Antibody substitutions against RNA polymerase subunit sigma-70

A helical tyrosine, with both greasy side chains and lysines nearby, marks the site on the target, RNA polymerase subunit sigma-70 from Eubacteriales. The binder is an antibody Fv. All structures and binding changes here are computational predictions, not measurements.

Target: MIDTIEKIKQGDLKAFEILFNEYKDKAFKTAYLITHNKDISEDIVQETFTACYLNIKKLKHPEYFKTWFYKILTRNAWKYSAKLKQEVAIDNIYDKVEEINFKNTQHNIEYFDNPTLNEEIKKLNINLQTTLILYYYNELTVKEIAKVMQCFEGTVKSRLHTARNKLKNALAENNFFMEGL

Starting design: VH: EVQLQESGPSLVKPSQTLSLTCSVTGDSDSSLQPSWIRKFPGNKLEYMGYIFLFGFTGYHPSLKSRISITRDTSKNQHYLQLSSVTTEDTATYYCANLNLEYWGEGTLVTVSA VL: DIVLTQSPATLSVTPGDSVSLSCRASQSVLSALHWYQQKSHESPRLLIKYDDELESGIPSRFSGSGSGTDFTLSINSVETEDFGMYFCQQSYGGLATFGGGTKLEIK

Predicted structure:
Amino acid sequence: MIDTIEKIKQGDLKAFEILFNEYKDKAFKTAYLITHNKDISEDIVQETFTACYLNIKKLKHPEYFKTWFYKILTRNAWKYSAKLKQEVAIDNIYDKVEEINFKNTQHNIEYFDNPTLNEEIKKLNINLQTTLILYYYNELTVKEIAKVMQCFEGTVKSRLHTARNKLKNALAENNFFMEGL
Amino acid sequence: EVQLQESGPSLVKPSQTLSLTCSVTGDSDSSLQPSWIRKFPGNKLEYMGYIFLFGFTGYHPSLKSRISITRDTSKNQHYLQLSSVTTEDTATYYCANLNLEYWGEGTLVTVSA
Amino acid sequence: DIVLTQSPATLSVTPGDSVSLSCRASQSVLSALHWYQQKSHESPRLLIKYDDELESGIPSRFSGSGSGTDFTLSINSVETEDFGMYFCQQSYGGLATFGGGTKLEIK
């Protein structure tokens, strides 16, 4: 991947296509997990790769491409997520959307294909959601997530702890609620 | 050297579609990714949109419902269509590459009854 | 949408003065801030790319600085050919936006 990045910085469009194919599916799923909207996720992916193409020359150390890329992706996803929440508040409408079919990796997608878990993740604030997704789906380290989200590692650890506790409590309430029904 | 030149009508009536062509010369291995920008009276620039690799397009949110950017790589041309124009669309229109390093000379389009 | 706010709107100076033009972004633009000059009857001309990189062929009296949300274009010892409009532009999200411009004019 380092050689591919250097070729892209020199204007190699075939190298850019290799990069696109390597990242596109995970980028789309990450965006979808944050925004829960297929069309918006396609826009986020498109804008992210366009920004990547325009700005990759500023990436001095190609070994940091992954965190640099996810920083762009998450900021774009947050931009659209803020617009979505504003529109929902105005319309006061809540719609459920069917899960989009993805090519799964055995380890990552099983967590994020569970409808009950996804509904509880959606209730978390955007920072907690993004931290969970980057950690469990994208398999970023705490250090990498700190770079992506531009915060201290301690903040990432705190967010993971808070998010896990909120999900644990919500899942216990769902089990009670499901059983009581 | 890469050169871009806009062409099309200088006067368009309200409610019609504005259609402009950008012709690219000066060697290209099809690496140029086109975009369109306009300058309003009062010296305000607006990025209108682009067409990128893989057929990706990006459009200014206020224009999404009435803009189309397309290209013909065999002719080294790309095209802007803006439908349902009003007098507020009167501007100088520029074509450029995606990173805005190369610009055409610009063409003034007036929308008037 | 990333809003770029340029100040001042107009700057009147005498040739030989040194000046600074400001661009403030509504959110961080991740080193993707660029500066353009547009003289009367000309197309915009790229001066500075990626916050502080001088474009080939641009005189060294031009420089860019800043990061995050606050950016400055500096012109050391303004020359008569420098008068015109100056715009900042961001390429962070792939869909560019421009600042409102600063007019540099002779006093």

Numbering runs sequentially along each chain, not by an antibody scheme. Each mutant is made from and compared with the incumbent, the best design so far.

Problem: Describe the predicted binding consequence of L to H at heavy position 98 with L to Q at light position 30.

Solution: A steep decline. Heavy L98, in CDR-H3, rests against target T50, Y53 and L54, and light L30, in CDR-L1, against target K71 and R75. The mutant cannot be placed reliably. Polar replacements may spoil this packing, but neither can be blamed alone.

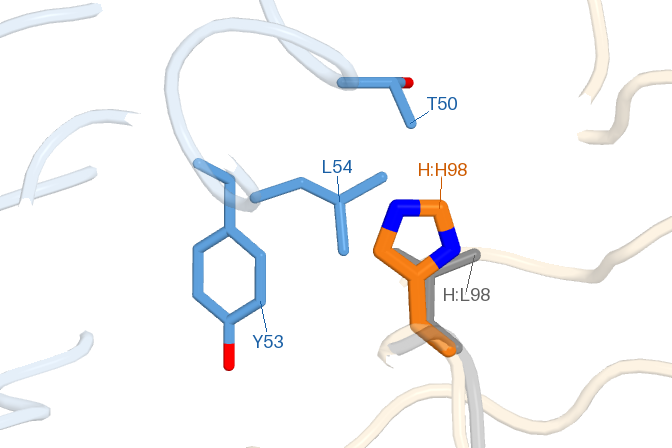
L to H at heavy position 98, overlaid on the incumbent's pose near target T50, Y53 and L54, with the old side chain gray, the new orange and target residues blue. These views use one predicted model apiece and draw its polar contacts as dashes; a bond that most other predictions lack is treated as absent in the text.

Problem: Is complex formation predicted to be favoured or disfavoured by T to I at heavy position 57?

Solution: Favoured. This CDR-H2 residue hydrogen-bonds to target Q46 through its backbone both before and after, so the contacts do not explain the gain. The mutant becomes the incumbent.

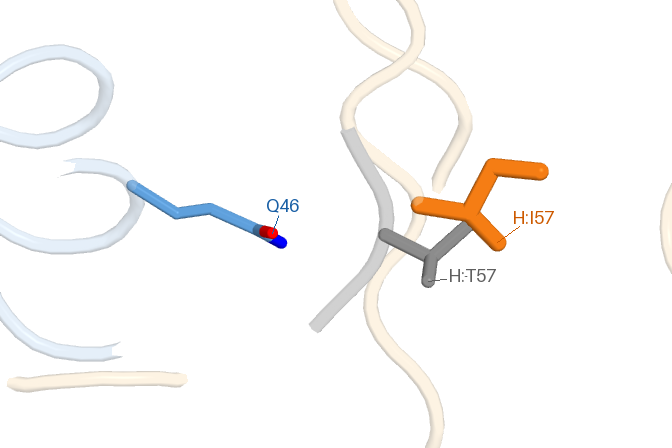
T to I at heavy position 57, with target Q46.

Problem: Do Y to L at heavy position 50, F to R at heavy position 52 and Y to T at light position 50 together improve predicted binding, or are they a liability?

Solution: They are a serious liability. In the incumbent, heavy Y50 hydrogen-bonds to target Q46, heavy F52 lies against target F16, T50 and Y53, and light Y50 bonds to the backbone of target L54 while touching K58. No dependable pose emerges without these rings. Arginine seems ill suited to a greasy patch, though its effect is not isolated.

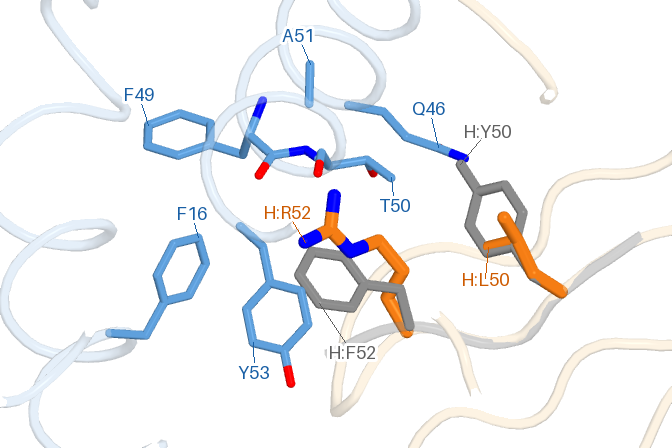
F to R at heavy position 52 and Y to L at heavy position 50, overlaid on the incumbent's pose near target F16, Q46, T50 and Y53.

Problem: How would Y to F at heavy position 50 with F to H at heavy position 56 change modelled engagement with the target?

Solution: The pair weakens it greatly. Lacking a hydroxyl, heavy F50 loses the hydrogen bond to target Q46 and simply packs against T50. Heavy H56 still touches target Q46 but no longer F20. Either loss could matter, and new contacts with target F49 and Y53 evidently do not compensate.

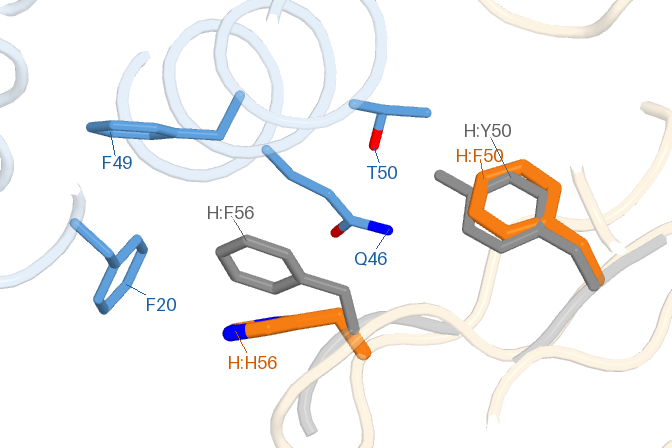
F to H at heavy position 56 and Y to F at heavy position 50, with target F20, Q46, F49 and T50.

Problem: Describe the predicted binding consequence of D to L at heavy position 29, N to R at heavy position 99 and G to P at light position 94.

Solution: Improvement. Heavy N99 only grazes target L54, whereas the longer R99 packs against target Y53 and L54 and hydrogen-bonds to the backbone of I8, K9 and Y53, despite the like charge of K57 nearby. Light P94 turns a glancing contact with target E47 into packing, and heavy L29 brushes target L13, where aspartate had no steady partner. The pose shifts, costing light E53 its salt bridge with target K58. Credit cannot be divided, and all three substitutions carry forward.

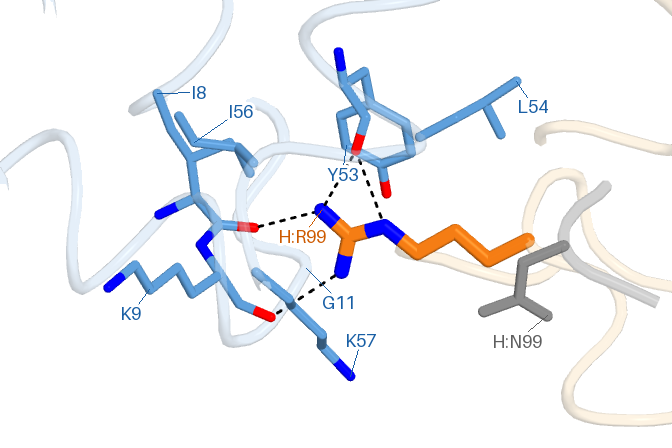
N to R at heavy position 99, with target I8, K9, Y53, L54 and K57.

Problem: Is complex formation predicted to be favoured or disfavoured by R to Y at heavy position 99 with E to A at heavy position 101?

Solution: Strongly disfavoured. Heavy Y99 keeps the contacts with target Y53 and L54 but not the backbone bonds to I8 and K9. Alanine removes the salt bridge from heavy E101 to target K57, and the pose moves. Both CDR-H3 losses plausibly contribute.

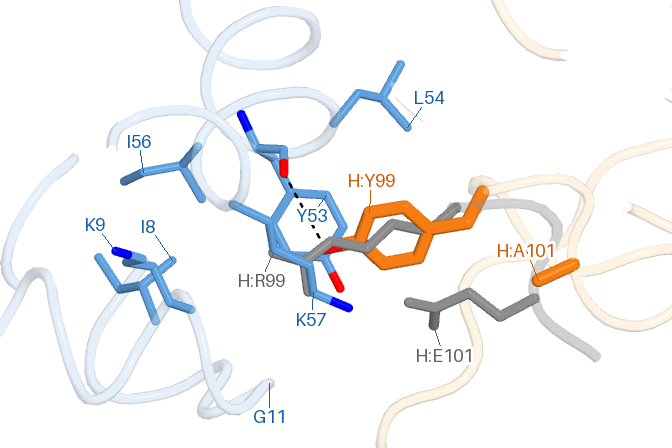
R to Y at heavy position 99 and E to A at heavy position 101, with target I8, K9, Y53, L54 and K57.

Problem: Does Y to E at light position 50 improve predicted binding, or is it a liability?

Solution: It is a liability. This CDR-L2 tyrosine hydrogen-bonds to the backbone of target L54 and lies along N55, K57 and K58. Glutamate retains only packing against target K58 and forms no salt bridge. The ring's reach and breadth appear to matter more here than opposite charge.

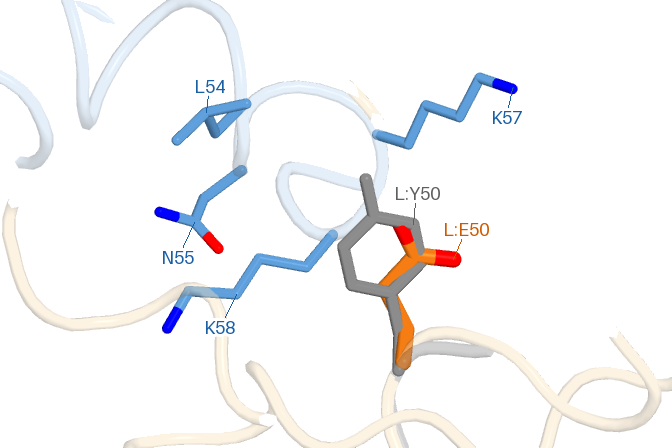
Y to E at light position 50, with target L54, N55, K57 and K58.

Problem: How would F to Y at heavy position 52 change modelled engagement with the target?

Solution: It weakens engagement sharply. Phenylalanine nestles among target F16, T50 and Y53, but with tyrosine no trustworthy pose is found. The spot probably lacks room or a partner for the added hydroxyl.

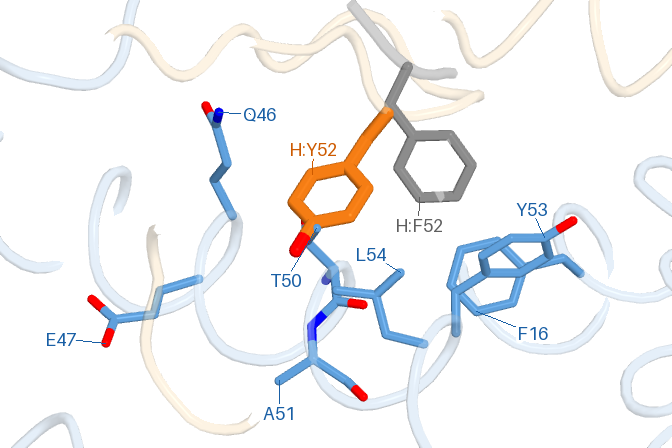
F to Y at heavy position 52, overlaid on the incumbent's pose near target F16, T50 and Y53.

Problem: Describe the predicted binding consequence of P to L at heavy position 34 with L to D at light position 30.

Solution: Improvement. By now light position 30 bonds to target K58 through its backbone, and aspartate adds a salt bridge to that lysine. Heavy position 34 has no lasting target contact either way, but heavy L32 and F52 now reach target L13 while heavy Q33 leaves it. The salt bridge is a plausible cause, as is a reshaped CDR-H1. Both substitutions join the incumbent.

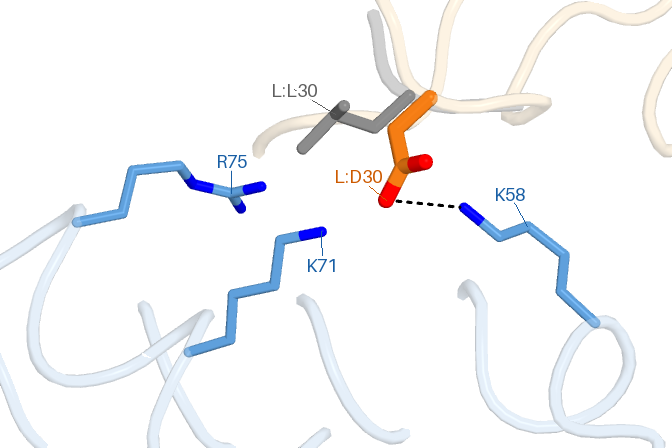
L to D at light position 30, with target K58, K71 and R75.

Problem: Is complex formation predicted to be favoured or disfavoured by L to F at heavy position 32?

Solution: Neither; it is about the same. Leucine packs against target L13, while phenylalanine only skims it, suggesting that this CDR-H1 contact carries little weight. The incumbent stays.

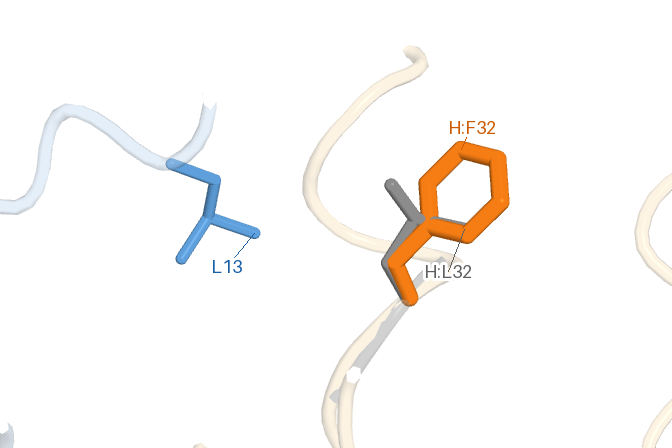
L to F at heavy position 32, with target L13.

Problem: Does L to V at heavy position 29 improve predicted binding, or is it a liability?

Solution: Neither; it is roughly neutral. Leucine touches target K14, and valine touches L13 instead, while light Y92 loses a backbone bond to target R75. Either aliphatic side chain seems acceptable, and leucine is retained.

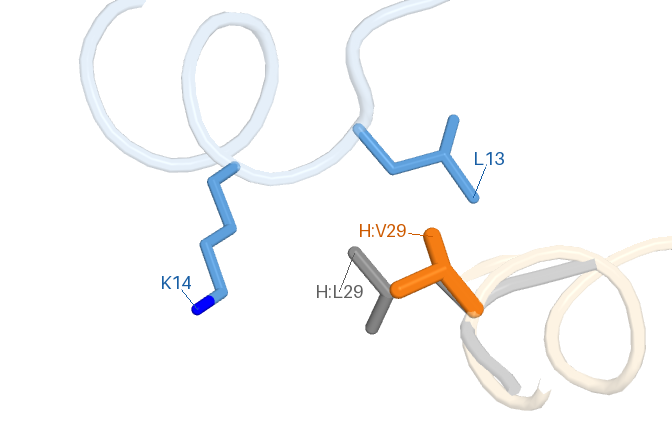
L to V at heavy position 29, with target L13 and K14.

Problem: How would L to V at heavy position 53 with F to W at heavy position 54 change modelled engagement with the target?

Solution: The pair weakens it severely. Heavy L53 contacts target L13, and heavy F54 covers target F16, E17 and F20. The mutant has no reliable placement. Valine may fall short or tryptophan may crowd the helix; the pair cannot tell us which.

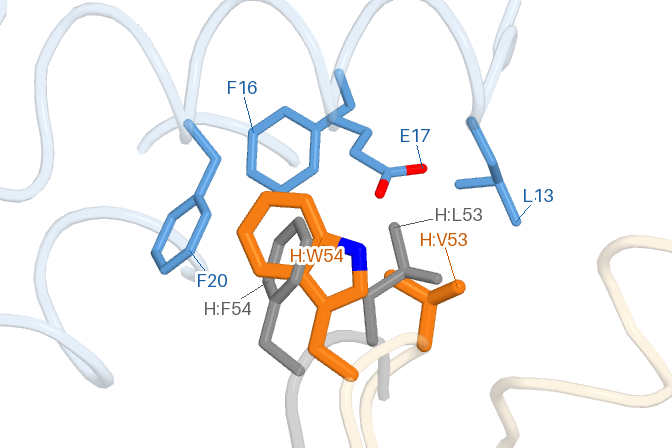
F to W at heavy position 54 and L to V at heavy position 53, overlaid on the incumbent's pose near target L13, F16, E17 and F20.

Problem: Describe the predicted binding consequence of F to N at heavy position 54.

Solution: A large decline. Of target F16, E17 and F20, asparagine reaches only F20, and faintly. Heavy R99 also loses its bonds to target I8 and K9. A small polar amide apparently cannot replace a ring that fits this aromatic surface.

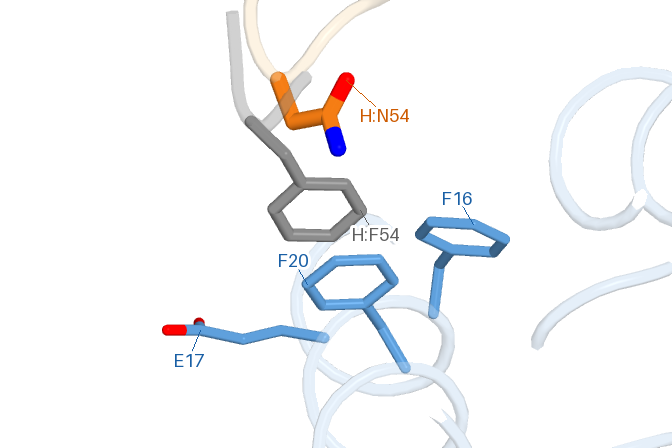
F to N at heavy position 54, with target F16, E17 and F20.

Problem: Is complex formation predicted to be favoured or disfavoured by R to Y at heavy position 99 alone?

Solution: Disfavoured. Tyrosine preserves the contacts with target Y53 and L54 and adds packing against K57, but again misses the backbone of I8 and K9. Arginine's long reach and hydrogen-bond donors probably account for its advantage. The larger fall when heavy E101 was also replaced suggests that the glutamate helps, though the incumbents differ.

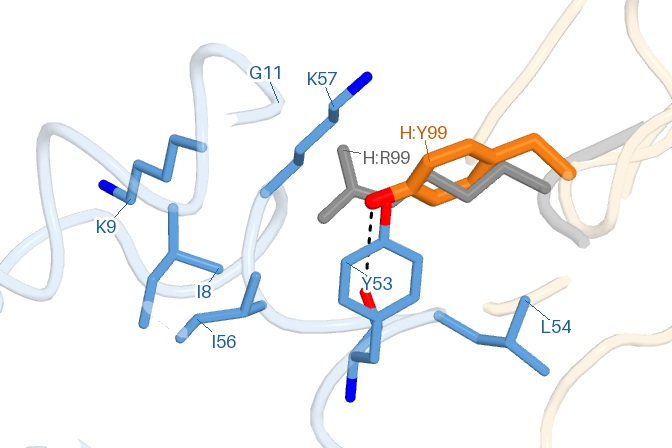
R to Y at heavy position 99, with target I8, K9, Y53, L54 and K57.

The best design overall carries heavy L29, L34, I57 and R99 with light D30 and P94. It has a confidently modelled interface and is predicted to bind far better than the start.

Final design: VH: EVQLQESGPSLVKPSQTLSLTCSVTGDSLSSLQLSWIRKFPGNKLEYMGYIFLFGFIGYHPSLKSRISITRDTSKNQHYLQLSSVTTEDTATYYCANLRLEYWGEGTLVTVSA VL: DIVLTQSPATLSVTPGDSVSLSCRASQSVDSALHWYQQKSHESPRLLIKYDDELESGIPSRFSGSGSGTDFTLSINSVETEDFGMYFCQQSYGPLATFGGGTKLEIK

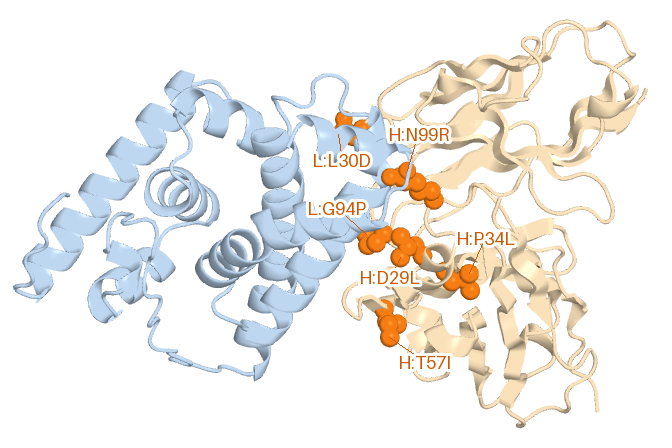
The whole final complex, with the target pale blue, the binder pale orange and side chains that differ from the start as orange spheres.

Against this target, the predictions favour phenylalanine at heavy positions 52 and 54, covering the surface around target F16, F20, T50 and Y53. They favour arginine at heavy position 99 to reach the backbone of target I8 and K9, tyrosine at light position 50 alongside target L54 to K58, and isoleucine over threonine at heavy position 57. Evidence from combined substitutions also supports keeping heavy Y50, L53, F56, L98 and E101, and placing aspartate at light position 30 near target K58. Heavy positions 29 and 32 tolerate the hydrophobic swaps tried. The predictions argue against adding polarity to the central phenylalanines, even a hydroxyl at heavy position 52, and against giving up a well-seated ring merely to bring an acid near a lysine.